Changing a nanobody against a J domain-containing protein

The target is a J domain-containing protein from a Deltaproteobacteria bacterium.

Target sequence: MWCLQGDSSSPAGRDEVKERPNFGEIDAARKLLGLGEEATLEEIKGSYRRLSRKYHPDLCHEEKKACEEMMRKINWAYETLISYVRNYRFSFREEDVRRSDPEEPLRRFYRDWMWGKEAK

Starting nanobody sequence, numbered sequentially rather than by an antibody scheme: QVQLVESGGGVVQPGRSLRLSCAASGSMSSIYEMGWYRQAPGKQRELVASIMRWNSPTNYADSVKGRFTISRDNSKNTMYLQMNSLKPEDTAVYYCYAERVIEPVLTPESFKNYWGQGTQVTVSS

Predicted starting complex, target first:
Amino acid sequence: MWCLQGDSSSPAGRDEVKERPNFGEIDAARKLLGLGEEATLEEIKGSYRRLSRKYHPDLCHEEKKACEEMMRKINWAYETLISYVRNYRFSFREEDVRRSDPEEPLRRFYRDWMWGKEAK
Amino acid sequence: QVQLVESGGGVVQPGRSLRLSCAASGSMSSIYEMGWYRQAPGKQRELVASIMRWNSPTNYADSVKGRFTISRDNSKNTMYLQMNSLKPEDTAVYYCYAERVIEPVLTPESFKNYWGQGTQVTVSS
Repeated sequence: MWCLQGDSSSPAGRDEVKERPNFGEIDAARKLLGLGEEATLEEIKGSYRRLSRKYHPDLCHEEKKACEEMMRKINWAYETLISYVRNYRFSFREEDVRRSDPEEPLRRFYRDWMWGKEAK
Repeated sequence: QVQLVESGGGVVQPGRSLRLSCAASGSMSSIYEMGWYRQAPGKQRELVASIMRWNSPTNYADSVKGRFTISRDNSKNTMYLQMNSLKPEDTAVYYCYAERVIEPVLTPESFKNYWGQGTQVTVSS
């Protein structure tokens, strides 16, 4: 719910240009979510759900105050990574899309075998 | 290694204000939270306020909500605690702290905490 307050009236809120999280913030956030140096959006969401269930005040096996503190950290980490993902500039150029596709080596092999060089 | 240096403590009358400062230096990599604890004589140290790094969400102890404001100076690696409407119950040594997450596995050993030496705040008539 903390992401819903855009109504701060403080002088600091006059220039509400949202900054992208920097590397230090992203690195702390992924560690808090138990993620390695790479993750898909679904892996980020999955980790958040798992940790939220573990530290939920109604389900927590530890002291309630400690679980609440951990939930605040987990919520912050999730919002940090989601902001990074939402503001990531994906390239739609053909070469970049093909390079990022784990299936691309297979598609290139298939294309070269059927259409590419053998068409000559 | 992070070093934290507090300043701004002193003796004031009830109802007055003080502003504490915490200057941070050293490696700030993976520091994601900073804040203030206080410890009155004969009592355990308690959280006063905290602020997280990205988007600056804040958290306050119930006893100080509406009177104290935590903030950061974007240009100076400095955190502040503005303490308004001070009460005798606010008398304590105030400590700046910072927390780093070291490892992705969340155990007590995943976190490292840094503390300043403390600054005395005394509210007395």

However plausible they seem, the structures and binding effects described here are computed predictions, not measurements.

The first step is R53I+W54R+P104Y. In the binder's CDR2, R53 forms a salt bridge with target E25, while W54 lies against target P21, E25, W76, E79, T80 and S83 and hydrogen-bonds to the backbone of E19. In CDR3, P104 rests on target K31 and G34. Per the model, the combination probably lowers affinity sharply. No reliable bound arrangement emerges. Replacing a broadly packed indole with a flexible, charged side chain is a likely cost, though the changes cannot be judged separately. The starting sequence remains the working design.

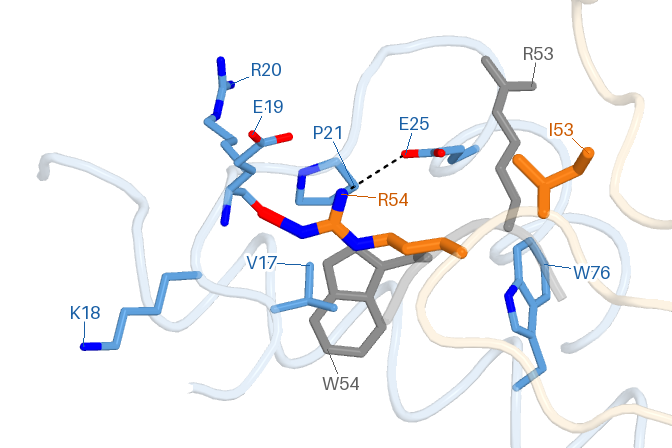
W54R and R53I near target E19, P21, E25 and W76, with old side chains in gray, new ones in orange and target residues in blue. Only one of the repeated predictions is pictured each time, with dashes for its possible hydrogen bonds; only those that persist from model to model count as bonds in the text.

Next comes P57I+E99G+I102V. Binder P57 sits against target W76, binder E99 pairs with the charge of target K73, and binder I102 grazes target K31. Against the working design, this variant is predicted to be a much weaker binder. Its placement is uncertain. Glycine cannot keep the salt bridge and may loosen CDR3, but the other changes could also contribute.

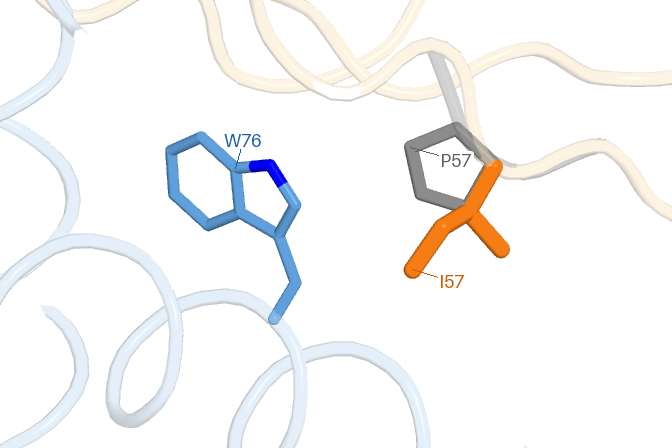
P57I beside target W76.

In S30H+P104M, the binder exchanges a CDR1 serine that hydrogen-bonds to target D27 and the proline that meets target K31 and G34. The model suggests that the pair leaves affinity lower than before. Both replacements are bulkier, but with no dependable structure, the cause stays open.

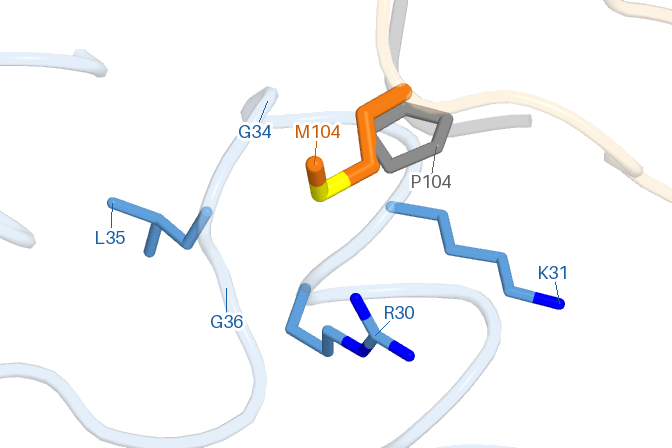
P104M near target R30, K31 and G34.

The step R53T+N59D+F111W alters the binder's contacts with target E25 at position 53, with R72 at position 59, and with L32 and M70 at position 111. Predicted binding falls steeply. The new contacts cannot be assigned. A lost salt bridge, an added negative charge and a larger ring in a hydrophobic patch are all possible causes.

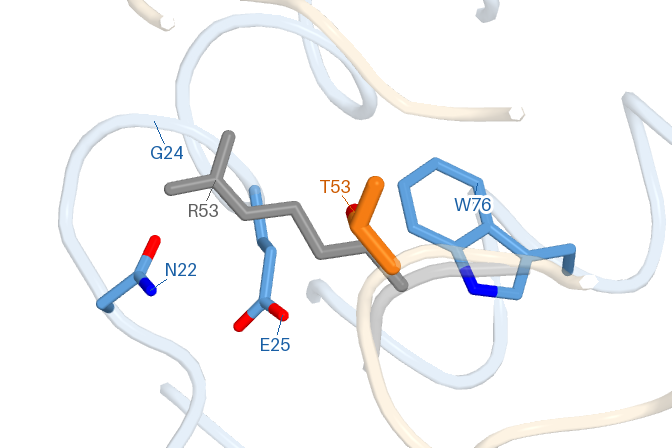
R53T near target N22, G24, E25 and W76.

N59E changes only the binder asparagine that lies against target R72. In the model, this variant engages the target far less strongly than the working design does. Glutamate looks like a natural partner for arginine, yet no convincing complex results. Its extra length or its charge may be a poor fit for this site.

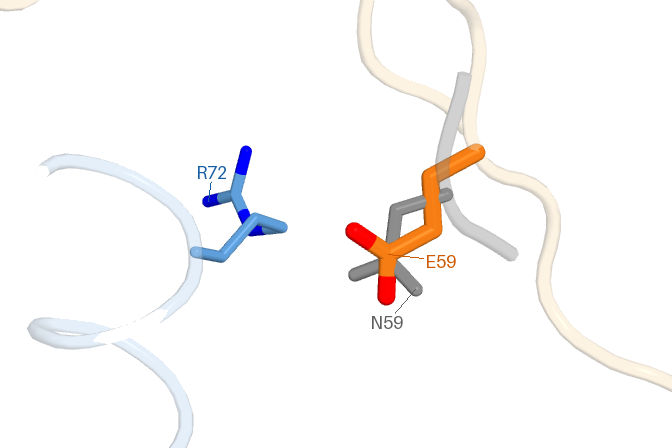
N59E beside target R72.

R53I, now alone, replaces the binder arginine that pairs with target E25. Following this change, the nanobody is expected to bind less tightly. The model cannot place it with confidence. A branched hydrocarbon offers a carboxylate neither a countercharge nor a hydrogen bond, which may explain the loss.

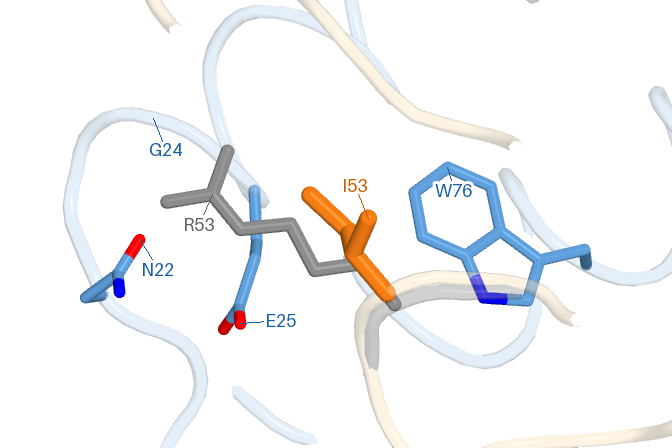
R53I near target N22, G24, E25 and W76.

L106F puts an aromatic ring in place of the CDR3 leucine that nestles against target L32 and L51. According to the model, this probably reduces affinity a great deal. No trustworthy geometry is available. Since both side chains are hydrophobic, the likely issue is shape: a wide, flat ring may not fit where leucine does.

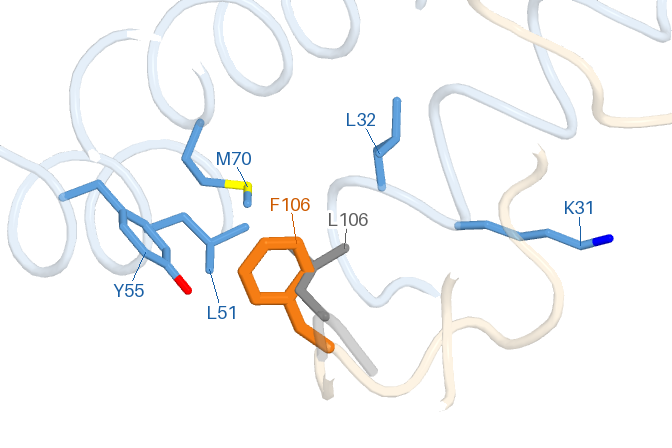
L106F among target L32, L51, Y55 and M70.

M52Q+W54R+N55I falls entirely within CDR2. Binder M52 touches target R72, K73 and W76, binder W54 covers the surface around target P21 and T80, and binder N55 has no lasting partner. The computed variant is a far weaker binder than the working design, which is still the starting sequence. Its binding mode is unresolved. Both variants carrying W54R fare badly, which casts suspicion on that change without isolating it.

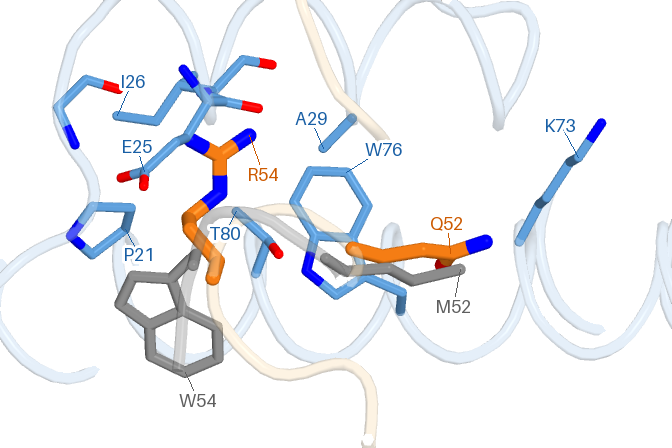
W54R and M52Q, with the variant laid onto the earlier design's pose, near target P21, E25, K73, W76 and T80.

R53S places a small hydroxyl side chain where the binder's arginine forms its salt bridge with target E25. The model suggests that affinity ends up higher than before. S53 stays against E25 and hydrogen-bonds to it, and binder L106 gains contact with target M70. Unlike isoleucine, serine keeps a polar partner for the carboxylate, and it may be easier to accommodate than the long, flexible arginine. R53S enters the working design.

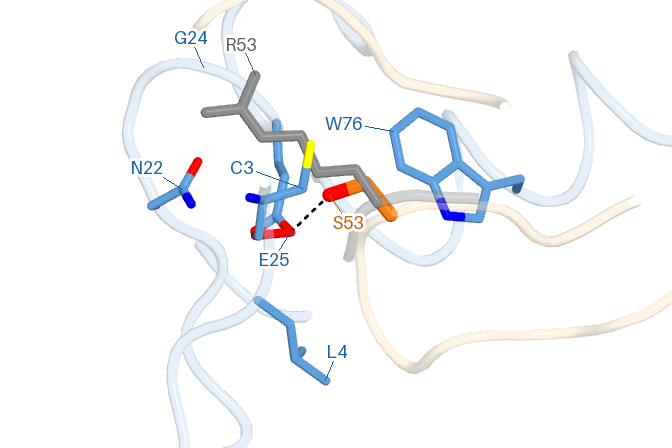
R53S near target N22, G24, E25 and W76.

S29R lengthens a CDR1 residue that only brushes target G24. Predicted binding stays about level. R29 skims target F23, while the CDR2 contacts rearrange, with binder W54 gaining a hydrogen bond to target T80 and losing those from its backbone to E25 and W76. The arginine seems to find no useful partner, and it is not kept.

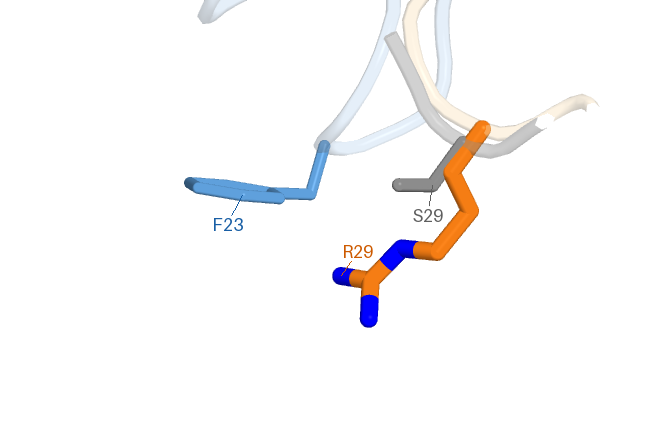
S29R beside target F23.

The next step is M52F+E103G+P104I. In the working design, M52 lies on target K73 and W76, E103 makes glancing contact with target K31, and P104 meets target K31 and G34. The modelled variant engages the target more strongly. F52 reaches target R72 as well as K73 and W76, while G103 and I104 keep their predecessors' partners and binder L106 loses target M70. The phenyl ring may suit the indole and long basic side chains around it, or CDR3 may benefit from a freer backbone. All three changes are carried forward, with the credit undivided.

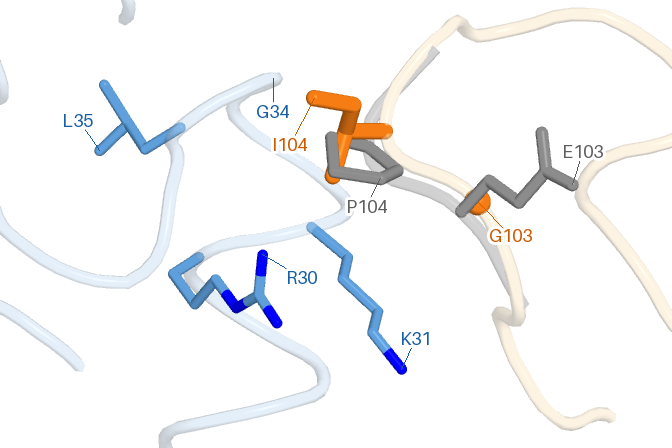
P104I and E103G near target R30, K31, G34 and L35.

Y32F removes the hydroxyl from a CDR1 tyrosine that contacts target A28, L32, K73 and W76. After this change, the nanobody is expected to bind about as tightly as the working design. F32 keeps those partners except A28, and binder S53 loses its hydrogen bond to target E25. The tyrosine hydroxyl appears to add little here. The working design is unchanged.

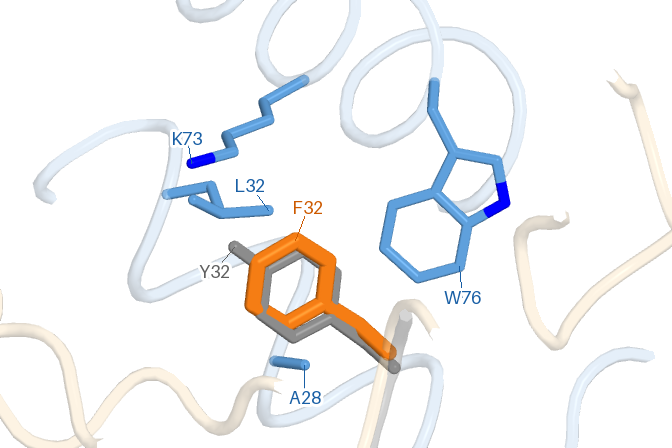
Y32F among target A28, L32, K73 and W76.

F52L+S53Y+I102L replaces the binder's ring on target R72, K73 and W76, its serine bonded to target E25, and an isoleucine at the edge of target K31. Per the model, the set probably cuts affinity severely. The variant has no well-defined position on the target. Tyrosine may crowd a site that suits serine, and leucine may cover less than phenylalanine, but neither effect is tested alone.

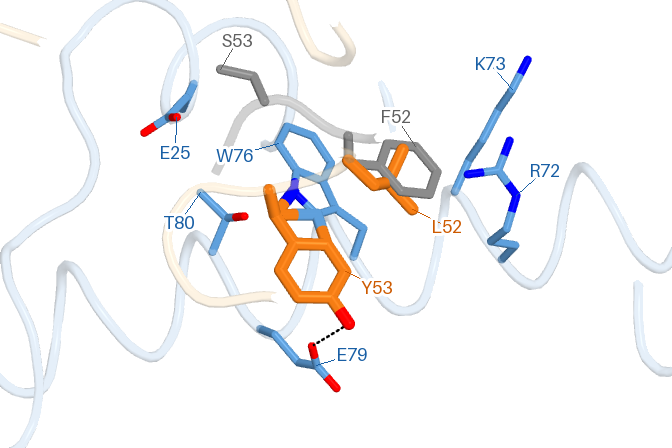
F52L and S53Y near target E25, R72, K73 and W76.

N59D gives the binder residue beside target R72 a negative charge with almost no change in size. Compared with the working design, the variant is predicted to be much the weaker binder. D59 does form a salt bridge with R72. However, binder W54 loses its hydrogen bonds to target E19, E25 and W76, while gaining one to T80 and contact with R20, and the backbone of binder S53 bonds to target W76. A partly similar rearrangement accompanies S29R harmlessly, so the contacts do not fully explain the loss. Together with N59E, the result suggests that an acid is unwelcome here at either length.

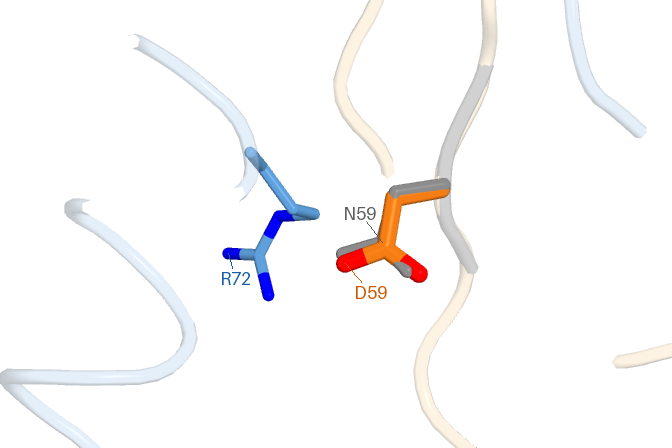
N59D beside target R72, with the old binder laid onto the new pose.

Y32I+V105G changes the CDR1 tyrosine lying on target A28, L32, K73 and W76, along with a CDR3 valine that makes no consistent contact. The model puts affinity higher than before. I32 touches only K73 and W76, but G105 forms a backbone-to-backbone hydrogen bond with target K31. Binder L106 adds target Y55, M70 and I74, while binder F111 lets go of M70. Glycine may let the loop settle closer and seat its leucine more fully, although the smaller residue at 32 could also make room. Both changes join the working design.

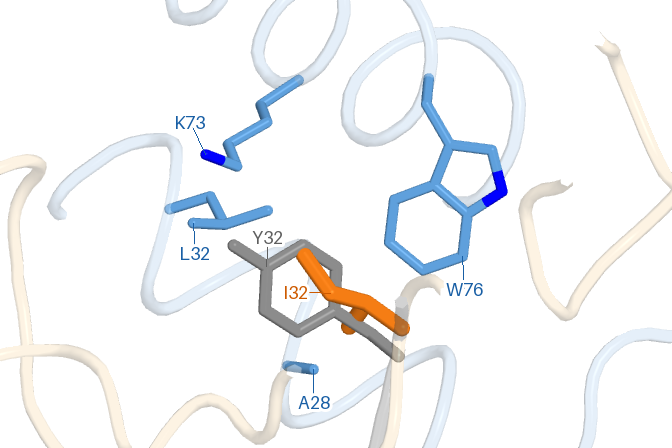
Y32I among target A28, L32, K73 and W76.

I32F+W54G+P57G enlarges the binder residue on target K73 and W76, removes the indole lying between target P21 and S83, and replaces the proline on target W76. Computed binding goes down. The nanobody shifts, bringing its E33 near the like charge of target E69. F32 adds target L32, but G54 retains only a backbone hydrogen bond to target E25, and G57 has no stable contact. The lost CDR2 packing probably outweighs anything the new ring offers.

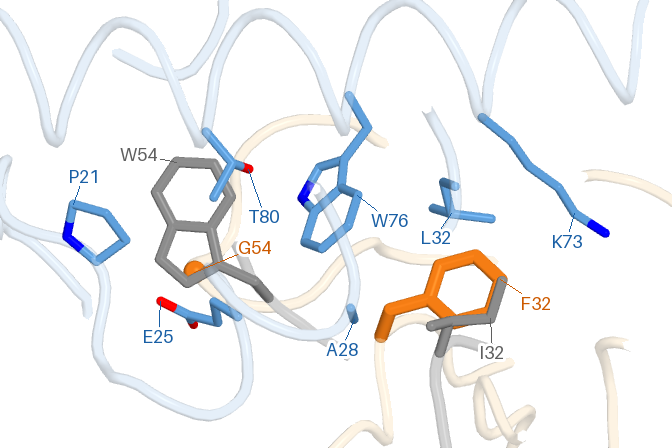
W54G and I32F near target P21, E25, L32, K73, W76 and T80.

S110N alters a CDR3 residue with no persistent partner on the target. The variant is predicted to engage the target about as strongly as the working design. N110 finds no partner either, which likely explains the indifference, and serine is retained.

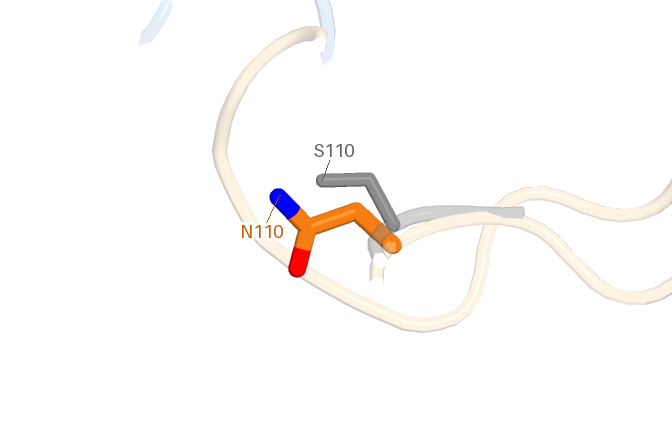
S110N, with no target residue close enough to be drawn.

S30G removes a CDR1 side chain that by now only grazes target G24 and A28. Following this change, the nanobody is expected to hold the target about as tightly as before. G30 has the same faint contacts, suggesting that the serine contributes little. The change is not adopted.

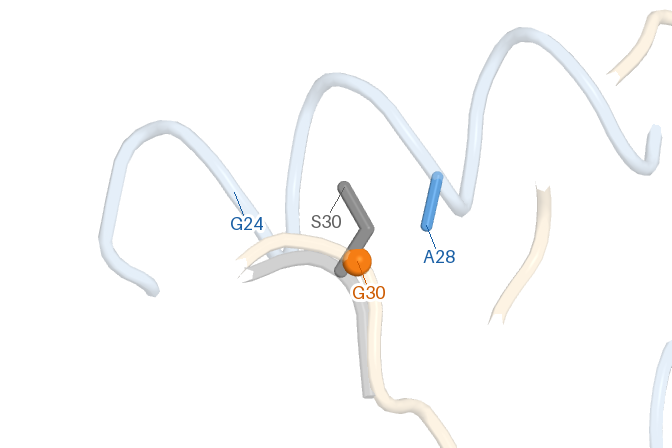
S30G near target G24 and A28.

The best design overall is the starting nanobody with Y32I+M52F+R53S+E103G+P104I+V105G. It is predicted to bind far better than the start, and confidence in its modelled interface is moderate.

Final sequence: QVQLVESGGGVVQPGRSLRLSCAASGSMSSIIEMGWYRQAPGKQRELVASIFSWNSPTNYADSVKGRFTISRDNSKNTMYLQMNSLKPEDTAVYYCYAERVIGIGLTPESFKNYWGQGTQVTVSS

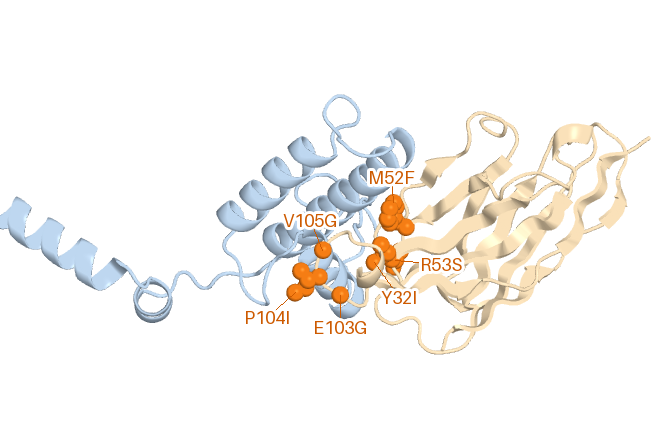
The whole final complex, with the target in pale blue, the binder in pale orange and the side chains that differ from the start as orange spheres.

The predictions favor a binder that covers two neighboring parts of this target. Around target E25 and W76, they favor a CDR2 with tryptophan at 54 for broad packing and hydrogen bonding, and a small hydrogen-bond donor, serine, at 53. Binder F52, P57 and I32 complete the packing on target W76, although none is shown to help by itself. A neutral asparagine at 59 is preferred beside target R72, and binder E99 keeps its salt bridge with target K73.

Around target K31 and L32, the predictions favor a CDR3 that offers hydrophobic side chains and a closely approaching backbone. Leucine at 106 fits the patch formed by target L32, L51, Y55, M70 and I74. Binder V101, I104 and F111 pack nearby, and the backbone of G105 bonds to that of target K31. The single changes tried at binder positions 29, 30 and 110 make little predicted difference.

The predictions disfavor an acid at binder position 59, isoleucine at 53 and phenylalanine at 106. Every variant that gives up W54, P57 or E99 also fares worse, though always alongside other changes. Fit appears to matter more here than charge pairing alone: predicted binding improves when the salt bridge to target E25 gives way to a serine hydrogen bond, and falls sharply despite a new salt bridge to target R72.